Student: The target is the purine-binding chemotaxis protein CheW from an unclassified Bacillus: MNSLKYIVFRIGNQDFGVPVSFVISIEKVIDLSDFPQMPKYVKGLTTIRDAVVPVLDMSQILFNRTLETNEDGIIILIDINGSQVGMMVNEAKEILDVPESEVKEIDGLFSQNASYLIGVVRANDTLINLLNPIEMLQNIDGIDEIIEQSRQTVN

The starting nanobody, numbered sequentially along its chain, is: QVQLQESGGGLVQPGGSLRLSCAASGRTDDDYSMGWFRQAPGKGREFVASIVWEFGITDYTDSVKGRFTISRDNAKNTMYLQMNNLKPEDTATYYCARRDRPYVIVYESDADHWGQGTQVTVSS

Predicted complex (target, then binder):
């Protein structure tokens, strides 16, 4: 039986998961640099151990609305093909082992509009939306420029 | 400087329990991960359990899941490993480790600080 570990996190009232294999660390939100002309999905830039990392508003990306945060907002730092990107979310909840057989795939028109959605799993009376972060970032206009600008800012 | 001191090891019979402690001293950041590793004679050091300190998010190797529980007491700056239903294959030197970043996965090669180890022997 194949299973994968996911870091489970909350955005608003919904739970999401990404495979732990993409995840570097969980960081507190500190010292975000806000620059003019950044897309709405970018919260800012921060420096995490010798790298300038763009921090993305996950509510803006998934729901087209600004993440409502307070002192409890956190960054899930991920590595996408050697590039570090921060996902700003409301809460990091747990690491969950998910058997592949328990993942419910979503077909039809919805799957065409959310290719980054691996599927849904039910755990403890909640639904967890499993995301592929590579597919998610590929669907964001301007993301490559943001990543490149972050690398240039380090230099 | 962060210093780590393990305690709580000993000799127990199969099916018994032990609670390991790892006390940390020195000034520390709030953003770190800690974990337990173990090394049986003639084998490499292997991951047992980890915790992302600030958020309390834990992970376990498959062979201890359901039997071992990692926890922390933030006020005492101490990590614990409650080990239940111990088996002879759990016999090892157990090491406390710390990574100065809140990494979700704590690899042995990435640990920044190590304790001296405490012996756990499960024998009839």
């Amino acid at each position: 039986m194949n299973s994968l570990k996911y870091i489970v996190f909350r955005i608003g009232n919904q739970d999401f998961g990404v495979p732990v294999s993409f995840v570097i660390s969980i960081e507190k939100v500190i010292d975000l640099s806000d620059f003019p002309q950044m897309p709405k999905y970018v919260k800012g830039l921060t420096t995490i151990r010798d790298a300038v990392v763009p921090v993305l508003d996950m509510s803006q990306i998934l729901f087209n609305r600004t993440l409502e945060t307070n002192e409890d907002g956190i960054i899930i730092l991920i590595d996408i093909n050697g590039s570090q990107v921060g996902m700003m979310v409301n809460e990091a909840k747990e690491i969950l082992d998910v058997p592949e057989s328990e993942v419910k795939e979503i077909d039809g028109l919805f799957s065409q509009n959310a290719s980054y959605l691996i599927g849904v799993v039910r755990a403890n009376d909640t639904l967890i939306n499993l995301l592929n972060p590579i597919e998610m970032l590929q669907n964001i206009d301007g993301i490559d420029e943001i990543i490149e600008q972050s690398r240039q800012t380090v230099n | 400087q962060v210093q780590l001191q393990e305690s709580g090891g000993g000799l127990v019979q199969p099916g018994g329990s032990l609670r390991l402690s790892c006390a940390a001293s020195g000034r520390t950041d709030d953003d770190y991960s800690m974990g337990w590793f173990r090394q049986a004679p003639g084998k490499g050091r292997e991951f047992v359990a980890s915790i992302v300190w600030e958020f309390g998010i834990t992970d376990y190797t498959d062979s201890v899941k359901g039997r071992f529980t990692i926890s922390r007491d933030n006020a005492k700056n101490t990590m614990y490993l409650q080990m239940n239903n111990l088996k002879p294959e759990d016999t090892a030197t157990y090491y406390c480790a710390r990574r100065d970043r809140p990494y979700v996965i704590v690899y042995e090669s990435d640990a920044d600080h190590w304790g001296q180890g405490t012996q756990v022997t499960v024998s009839s």

Tutor: Every structure and outcome here is a computer prediction, with nothing measured in a lab.

Student: Do the nanobody replacements Asp59His and Tyr103Met do anything to binding?

Tutor: Yes, they are predicted to weaken it, so the starting design remains our template. In CDR2, histidine trades the salt bridge with CheW's Lys5 for a hydrogen bond. In CDR3, methionine touches more of the target than tyrosine did, but neighbouring Val104 loses its backbone hydrogen bond to CheW's Ile24. Either loss could matter.

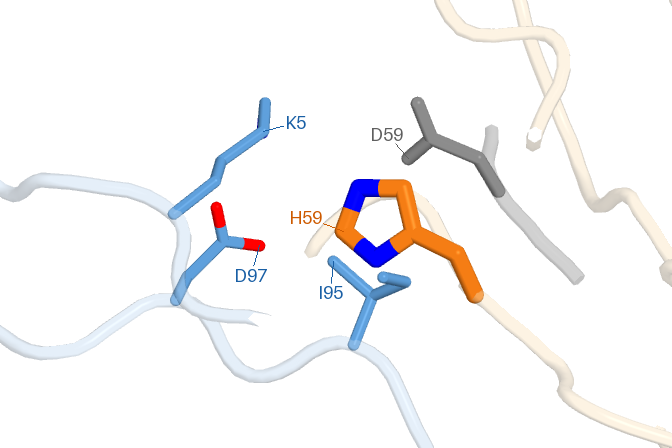
Asp59His beside CheW's Lys5, Ile95 and Asp97, with the old side chain gray, the new one orange and target residues blue. In every panel, a dashed line is a polar contact in that particular model; some don't hold up in repeat predictions, and the text doesn't count them.

Student: How would Glu54Phe with Tyr103Pro change the interaction?

Tutor: They would weaken it, the model suggests. Phenylalanine gives up CDR2's salt bridge with CheW's Lys28 and finds no stable partner. Proline touches the target's Ser25 instead of Ile24, and the binder's Val104 again loses its backbone bond. Proline's rigid ring may distort the loop.

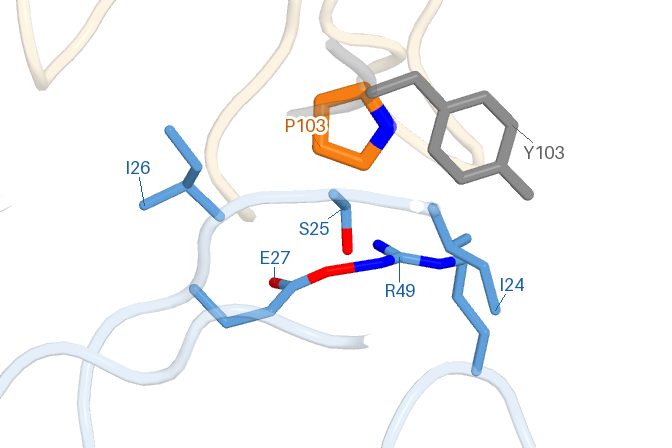
Tyr103Pro with CheW's Ile24 through Glu27 and Arg49.

Student: Evaluate Glu54Ile with Arg101Gly: better binder, worse, or equivalent?

Tutor: A far worse binder, by prediction. Glu54 paired with CheW's Lys28, and Arg101 in CDR3 lay against its Arg49. Glycine might make that loop too flexible, but the mutant cannot be placed reliably, so there are no new contacts to judge.

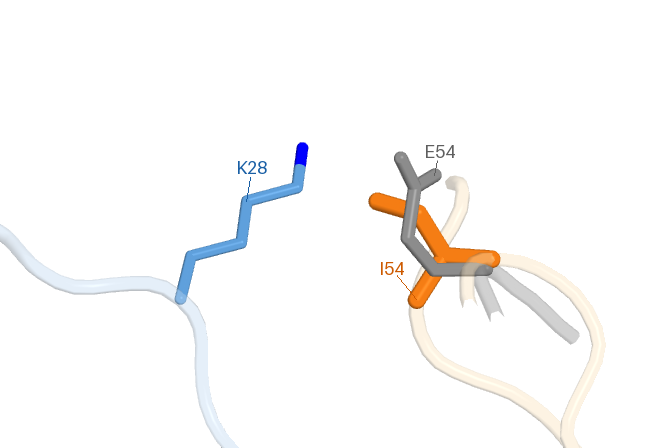
Glu54Ile near CheW's Lys28.

Student: Do Ser33Ala and Ile57Leu affect binding at all?

Tutor: Yes, the prediction is weaker binding. Position 33 in CDR1 has no lasting target contact either way. Ile57 in CDR2 nestles against CheW's Ile7 and the strand from Ala92 to Ile95, whereas leucine misses Ala92 and Lys93. Side-chain shape may matter here, though an indirect effect of Ala33 remains possible.

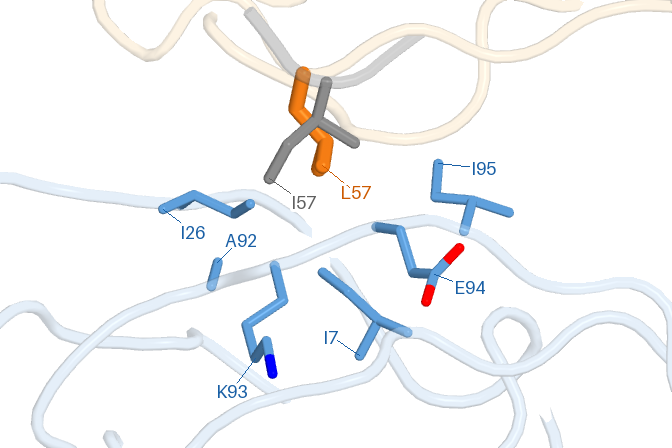
Ile57Leu among CheW's Ile7, Ile26 and Ala92 through Ile95.

Student: What would Asp31Tyr with Phe55Leu do to the interaction?

Tutor: They are expected to weaken it greatly, leaving no trustworthy docking. Asp31 in CDR1 only grazed CheW's Lys28, while Phe55 in CDR2 covered its hydrophobic Ile26 and Ile74. Leucine may be too small for that patch, or the new tyrosine may intrude.

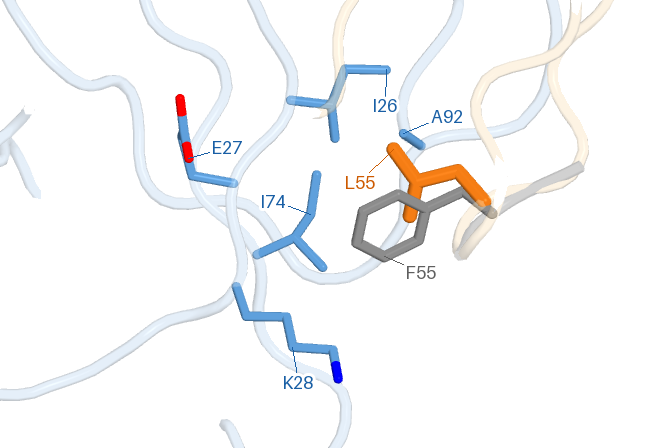
Phe55Leu overlaid on the template's pose, near CheW's Ile26, Lys28 and Ile74.

Student: Is Thr58Ala with Arg101Phe better, worse, or equivalent?

Tutor: A better predicted binder, and it becomes the template. Position 58 in CDR2 just brushes CheW's Ile95 before and after. Arg101 put a positive charge beside the target's Arg49, whereas phenylalanine is neutral and spreads over Ser25, Glu27, Ile48 and Arg49. That looks helpful, but the two replacements are not separated.

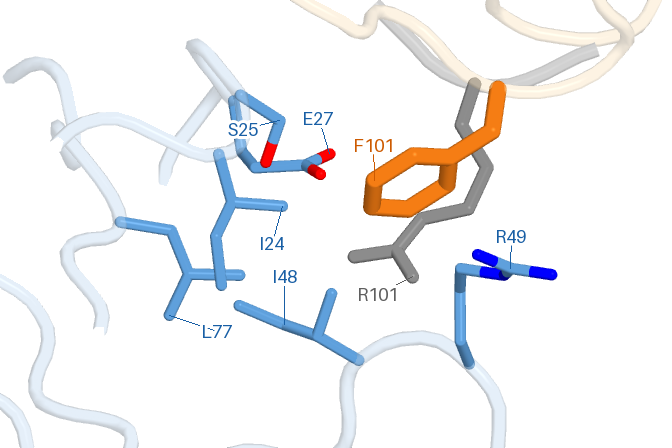
Arg101Phe with CheW's Ser25, Glu27, Ile48 and Arg49.

Student: Do Glu54Arg and Ile105Arg do anything to binding?

Tutor: Yes, they strengthen it in the model, and both enter the template. In CDR3, Arg105 reaches CheW's Val20, which isoleucine was no longer holding steadily. Arg54 still lies against the target's Lys28, but like charges replace the salt bridge. The contacts explain this gain poorly, though that bridge appears dispensable.

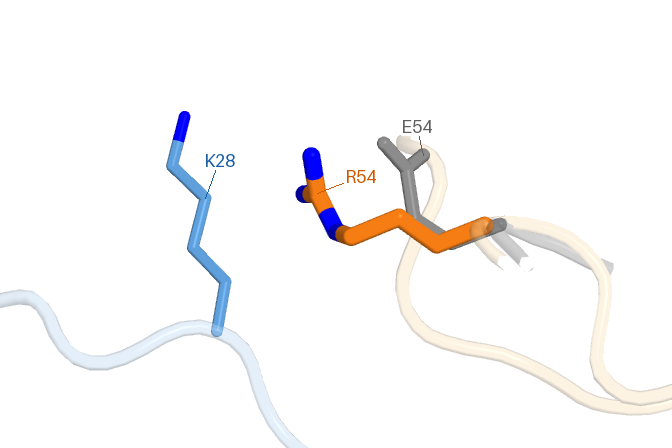
Glu54Arg beside CheW's Lys28.

Student: How would Tyr103Phe with Arg105Pro change things?

Tutor: Predicted binding would fall sharply, with no dependable placement. In this template, Tyr103 touches CheW's Ile24 and hydrogen-bonds to its Arg49, while Arg105 meets its Val20. Phenylalanine lacks tyrosine's hydroxyl, and proline constrains the backbone right beside the binder's Val104. Either could contribute.

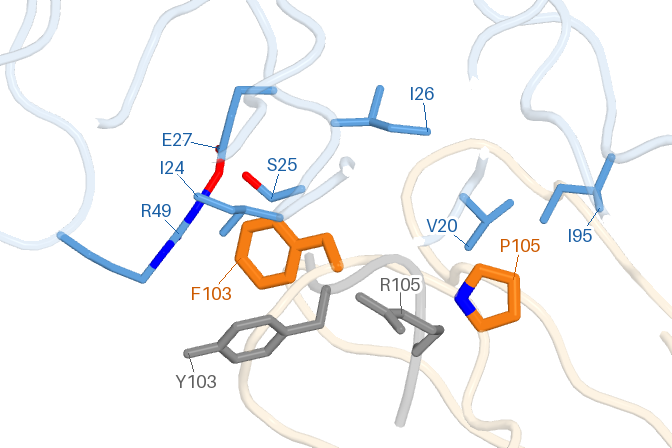
Tyr103Phe and Arg105Pro near CheW's Val20, Ile24 and Arg49.

Student: Evaluate Phe101Arg with Arg105Gln.

Tutor: Equivalent, as predicted, so the template stays. Glutamine keeps the contact with CheW's Val20. Arg101 gives up the ring's broad footprint and again faces the target's Arg49. Unless the replacements offset each other, phenylalanine matters less here than its contacts suggest.

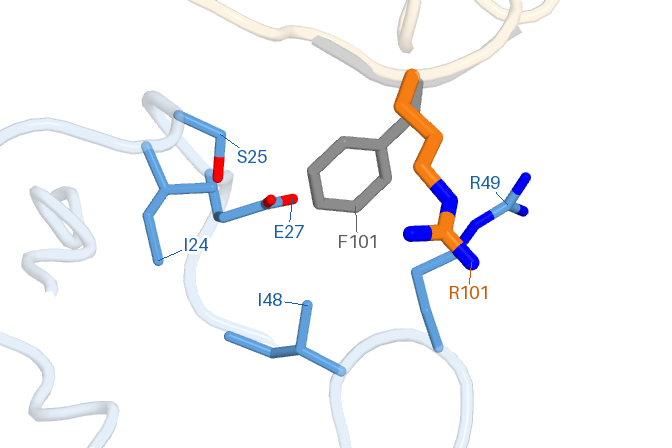
Phe101Arg with CheW's Ser25, Glu27, Ile48 and Arg49.

Student: Do Ile57Trp and Ala58Gly make any difference?

Tutor: Yes, computed binding is much weaker, and the docking becomes uncertain. Ile57 sits among CheW's Ile7, Ile26 and Ala92 through Ile95, while Ala58 only skims Ile95. Tryptophan is probably too bulky for that space, and glycine may also loosen CDR2.

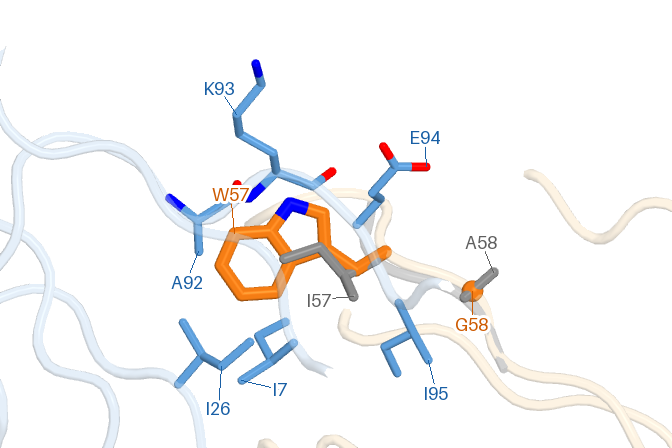
Ile57Trp and Ala58Gly overlaid on the template's pose, near CheW's Ile7, Ile26 and Ile95.

Student: How would Ile57Lys with Pro102Ile alter the interaction?

Tutor: They would weaken it severely in the prediction, again without a credible arrangement. Lysine would bring a charge among the target's isoleucines. Pro102 touched CheW's Glu27 and made a backbone hydrogen bond with its Ile26, and its ring may hold CDR3 in shape for that pairing. The two effects cannot be disentangled.

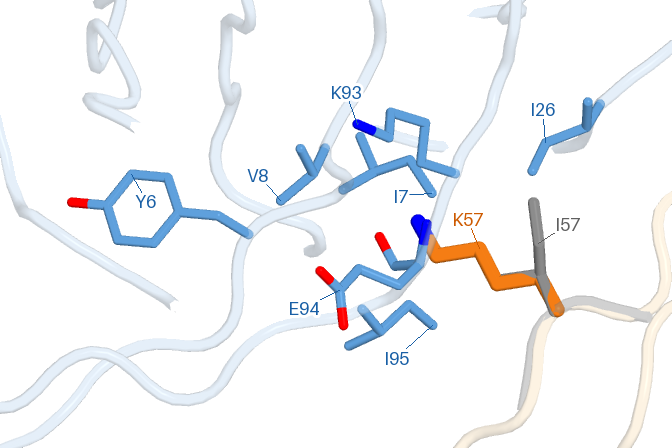
Ile57Lys overlaid on the template's pose, near CheW's Ile7, Ile26 and Ile95.

Student: Tyr103Arg with Arg105Lys: better, worse, or equivalent?

Tutor: A much worse binder, the model says. Arg103 only grazes CheW's Ile24 and Ser25, loses the hydrogen bond to its Arg49, and may be repelled by that residue. Lys105 keeps the positive charge but lets go of the target's Val20. CDR2 also loses some contacts.

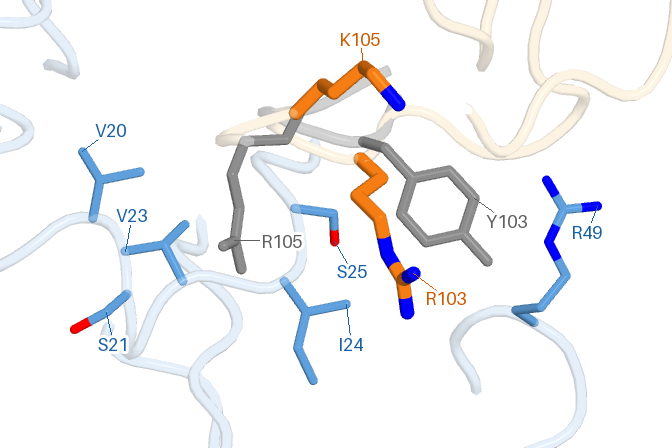
Tyr103Arg and Arg105Lys near CheW's Val20, Ile24, Ser25 and Arg49.

Student: Do Phe101Asn and Tyr103Glu do anything to binding?

Tutor: Not really, the prediction is neutral, and the template stands. Asparagine retains only the contact with CheW's Arg49, and glutamate hardly reaches its Ile24 and Ser25. A negative charge near Arg49 might compensate, although no salt bridge appears. This pair, at least, manages without either aromatic ring.

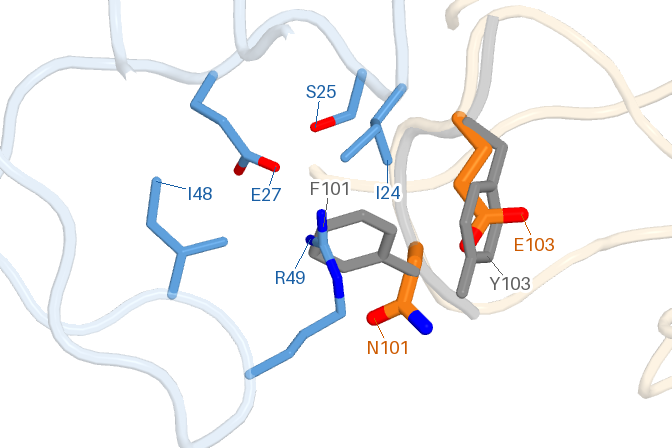
Phe101Asn and Tyr103Glu with CheW's Ile24, Ser25 and Arg49.

Student: What would Phe101Leu with Tyr103His do?

Tutor: They would weaken the modelled interaction. Leucine keeps only CheW's Arg49, and histidine stays on its Ile24 without the hydrogen bond to Arg49. The previous mutant tolerated similar losses, so contacts alone do not explain the drop.

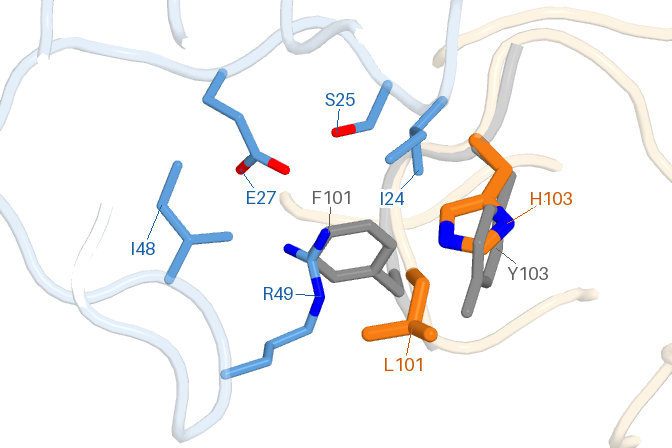
Phe101Leu and Tyr103His with CheW's Ile24, Ser25 and Arg49.

Student: How does Phe55Val with Asp59Glu compare?

Tutor: It is a far worse predicted binder. Glutamate preserves the salt bridge with CheW's Lys5 and the contact with its Ile95. Valine, however, touches only Ile26, where phenylalanine also reached Glu27, Lys28 and Ile74. The binder's Ile57 slips off the target's Ile7 and Ile26 too. Losing the ring is the likelier cause, which fits the earlier Phe55Leu mutant.

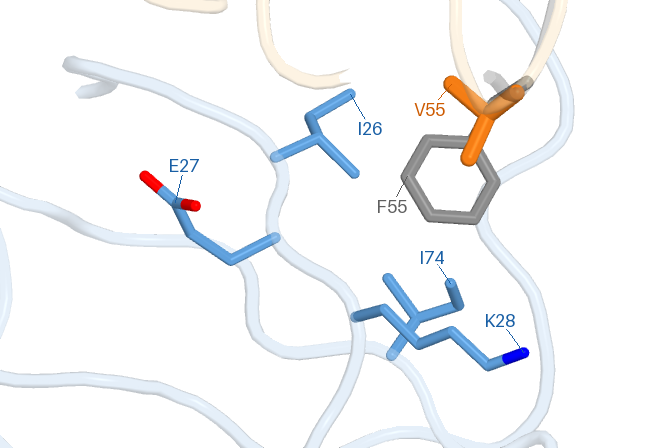
Phe55Val with CheW's Ile26, Glu27, Lys28 and Ile74.

Student: Do Tyr32His and Arg99Phe change binding at all?

Tutor: Yes, they are predicted to strengthen it, and both join the template. Neither new side chain, in CDR1 and CDR3 respectively, holds a steady target contact, but removing Arg99 takes a positive charge away from CheW's Arg49. The binder's Arg105 gains hydrogen bonds to the backbone of the target's Val20 and Ser21, while its Ile57 and Tyr103 each shed some packing. Less repulsion or a resettled loop may be responsible.

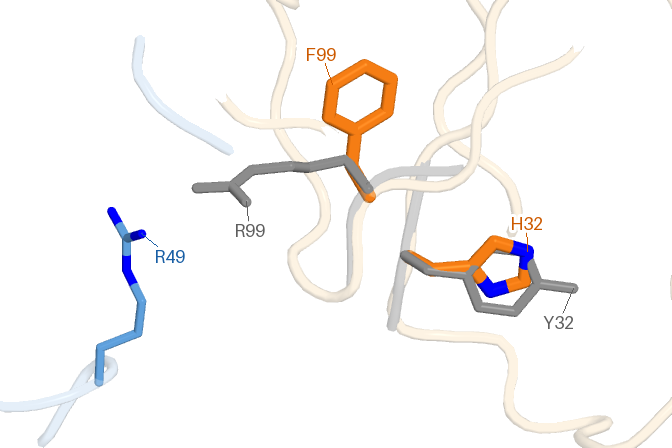
Arg99Phe and Tyr32His with CheW's Arg49.

Student: Which design is best overall?

Tutor: That last mutant, carrying Tyr32His, Glu54Arg, Thr58Ala, Arg99Phe, Arg101Phe and Ile105Arg. It is predicted to bind far better than the start, with a confidently modelled interface. Its sequence is: QVQLQESGGGLVQPGGSLRLSCAASGRTDDDHSMGWFRQAPGKGREFVASIVWRFGIADYTDSVKGRFTISRDNAKNTMYLQMNNLKPEDTATYYCARFDFPYVRVYESDADHWGQGTQVTVSS

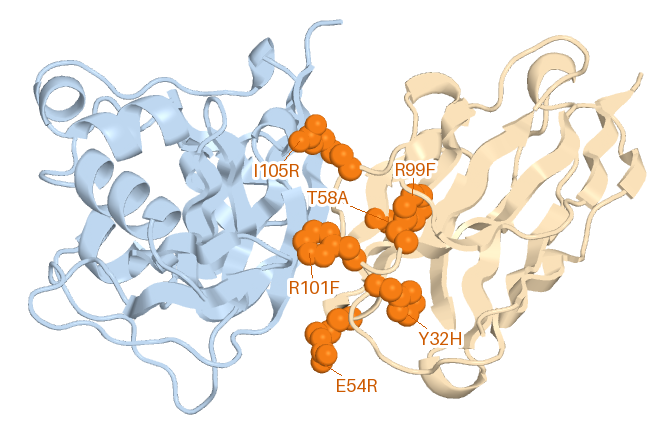
The final complex, with CheW pale blue, the nanobody pale orange and side chains that differ from the start as orange spheres.

Student: So what does this target want from a binder?

Tutor: The predictions favor a hydrophobic grip from CDR2, with Phe55 over CheW's Ile26 and Ile74, and Ile57 against its Ile7 and Ala92 through Ile95. Every mutant altering either position fared worse, though always with a second replacement. Beside these, the best design keeps salt bridges from Asp59 to the target's Lys5 and from framework Lys65 to its Asp97.

In CDR3, they favor keeping Pro102 and Val104 paired with the backbone of CheW's Ile26 and Ile24. Position 105 seems to suit a long polar side chain that reaches the target's Val20, such as arginine or glutamine. Near CheW's Arg49, the best design uses uncharged Phe99, Phe101 and Tyr103, although asparagine at 101 with glutamate at 103 does about as well.

They argue against shrinking Phe55, putting bulk or charge at 57, placing proline at 103 or 105, and crowding CheW's Arg49 with positive charge. Charge is only a guide, though, since Arg101 is tolerated in one mutant and the best design holds Arg54 right beside the target's Lys28.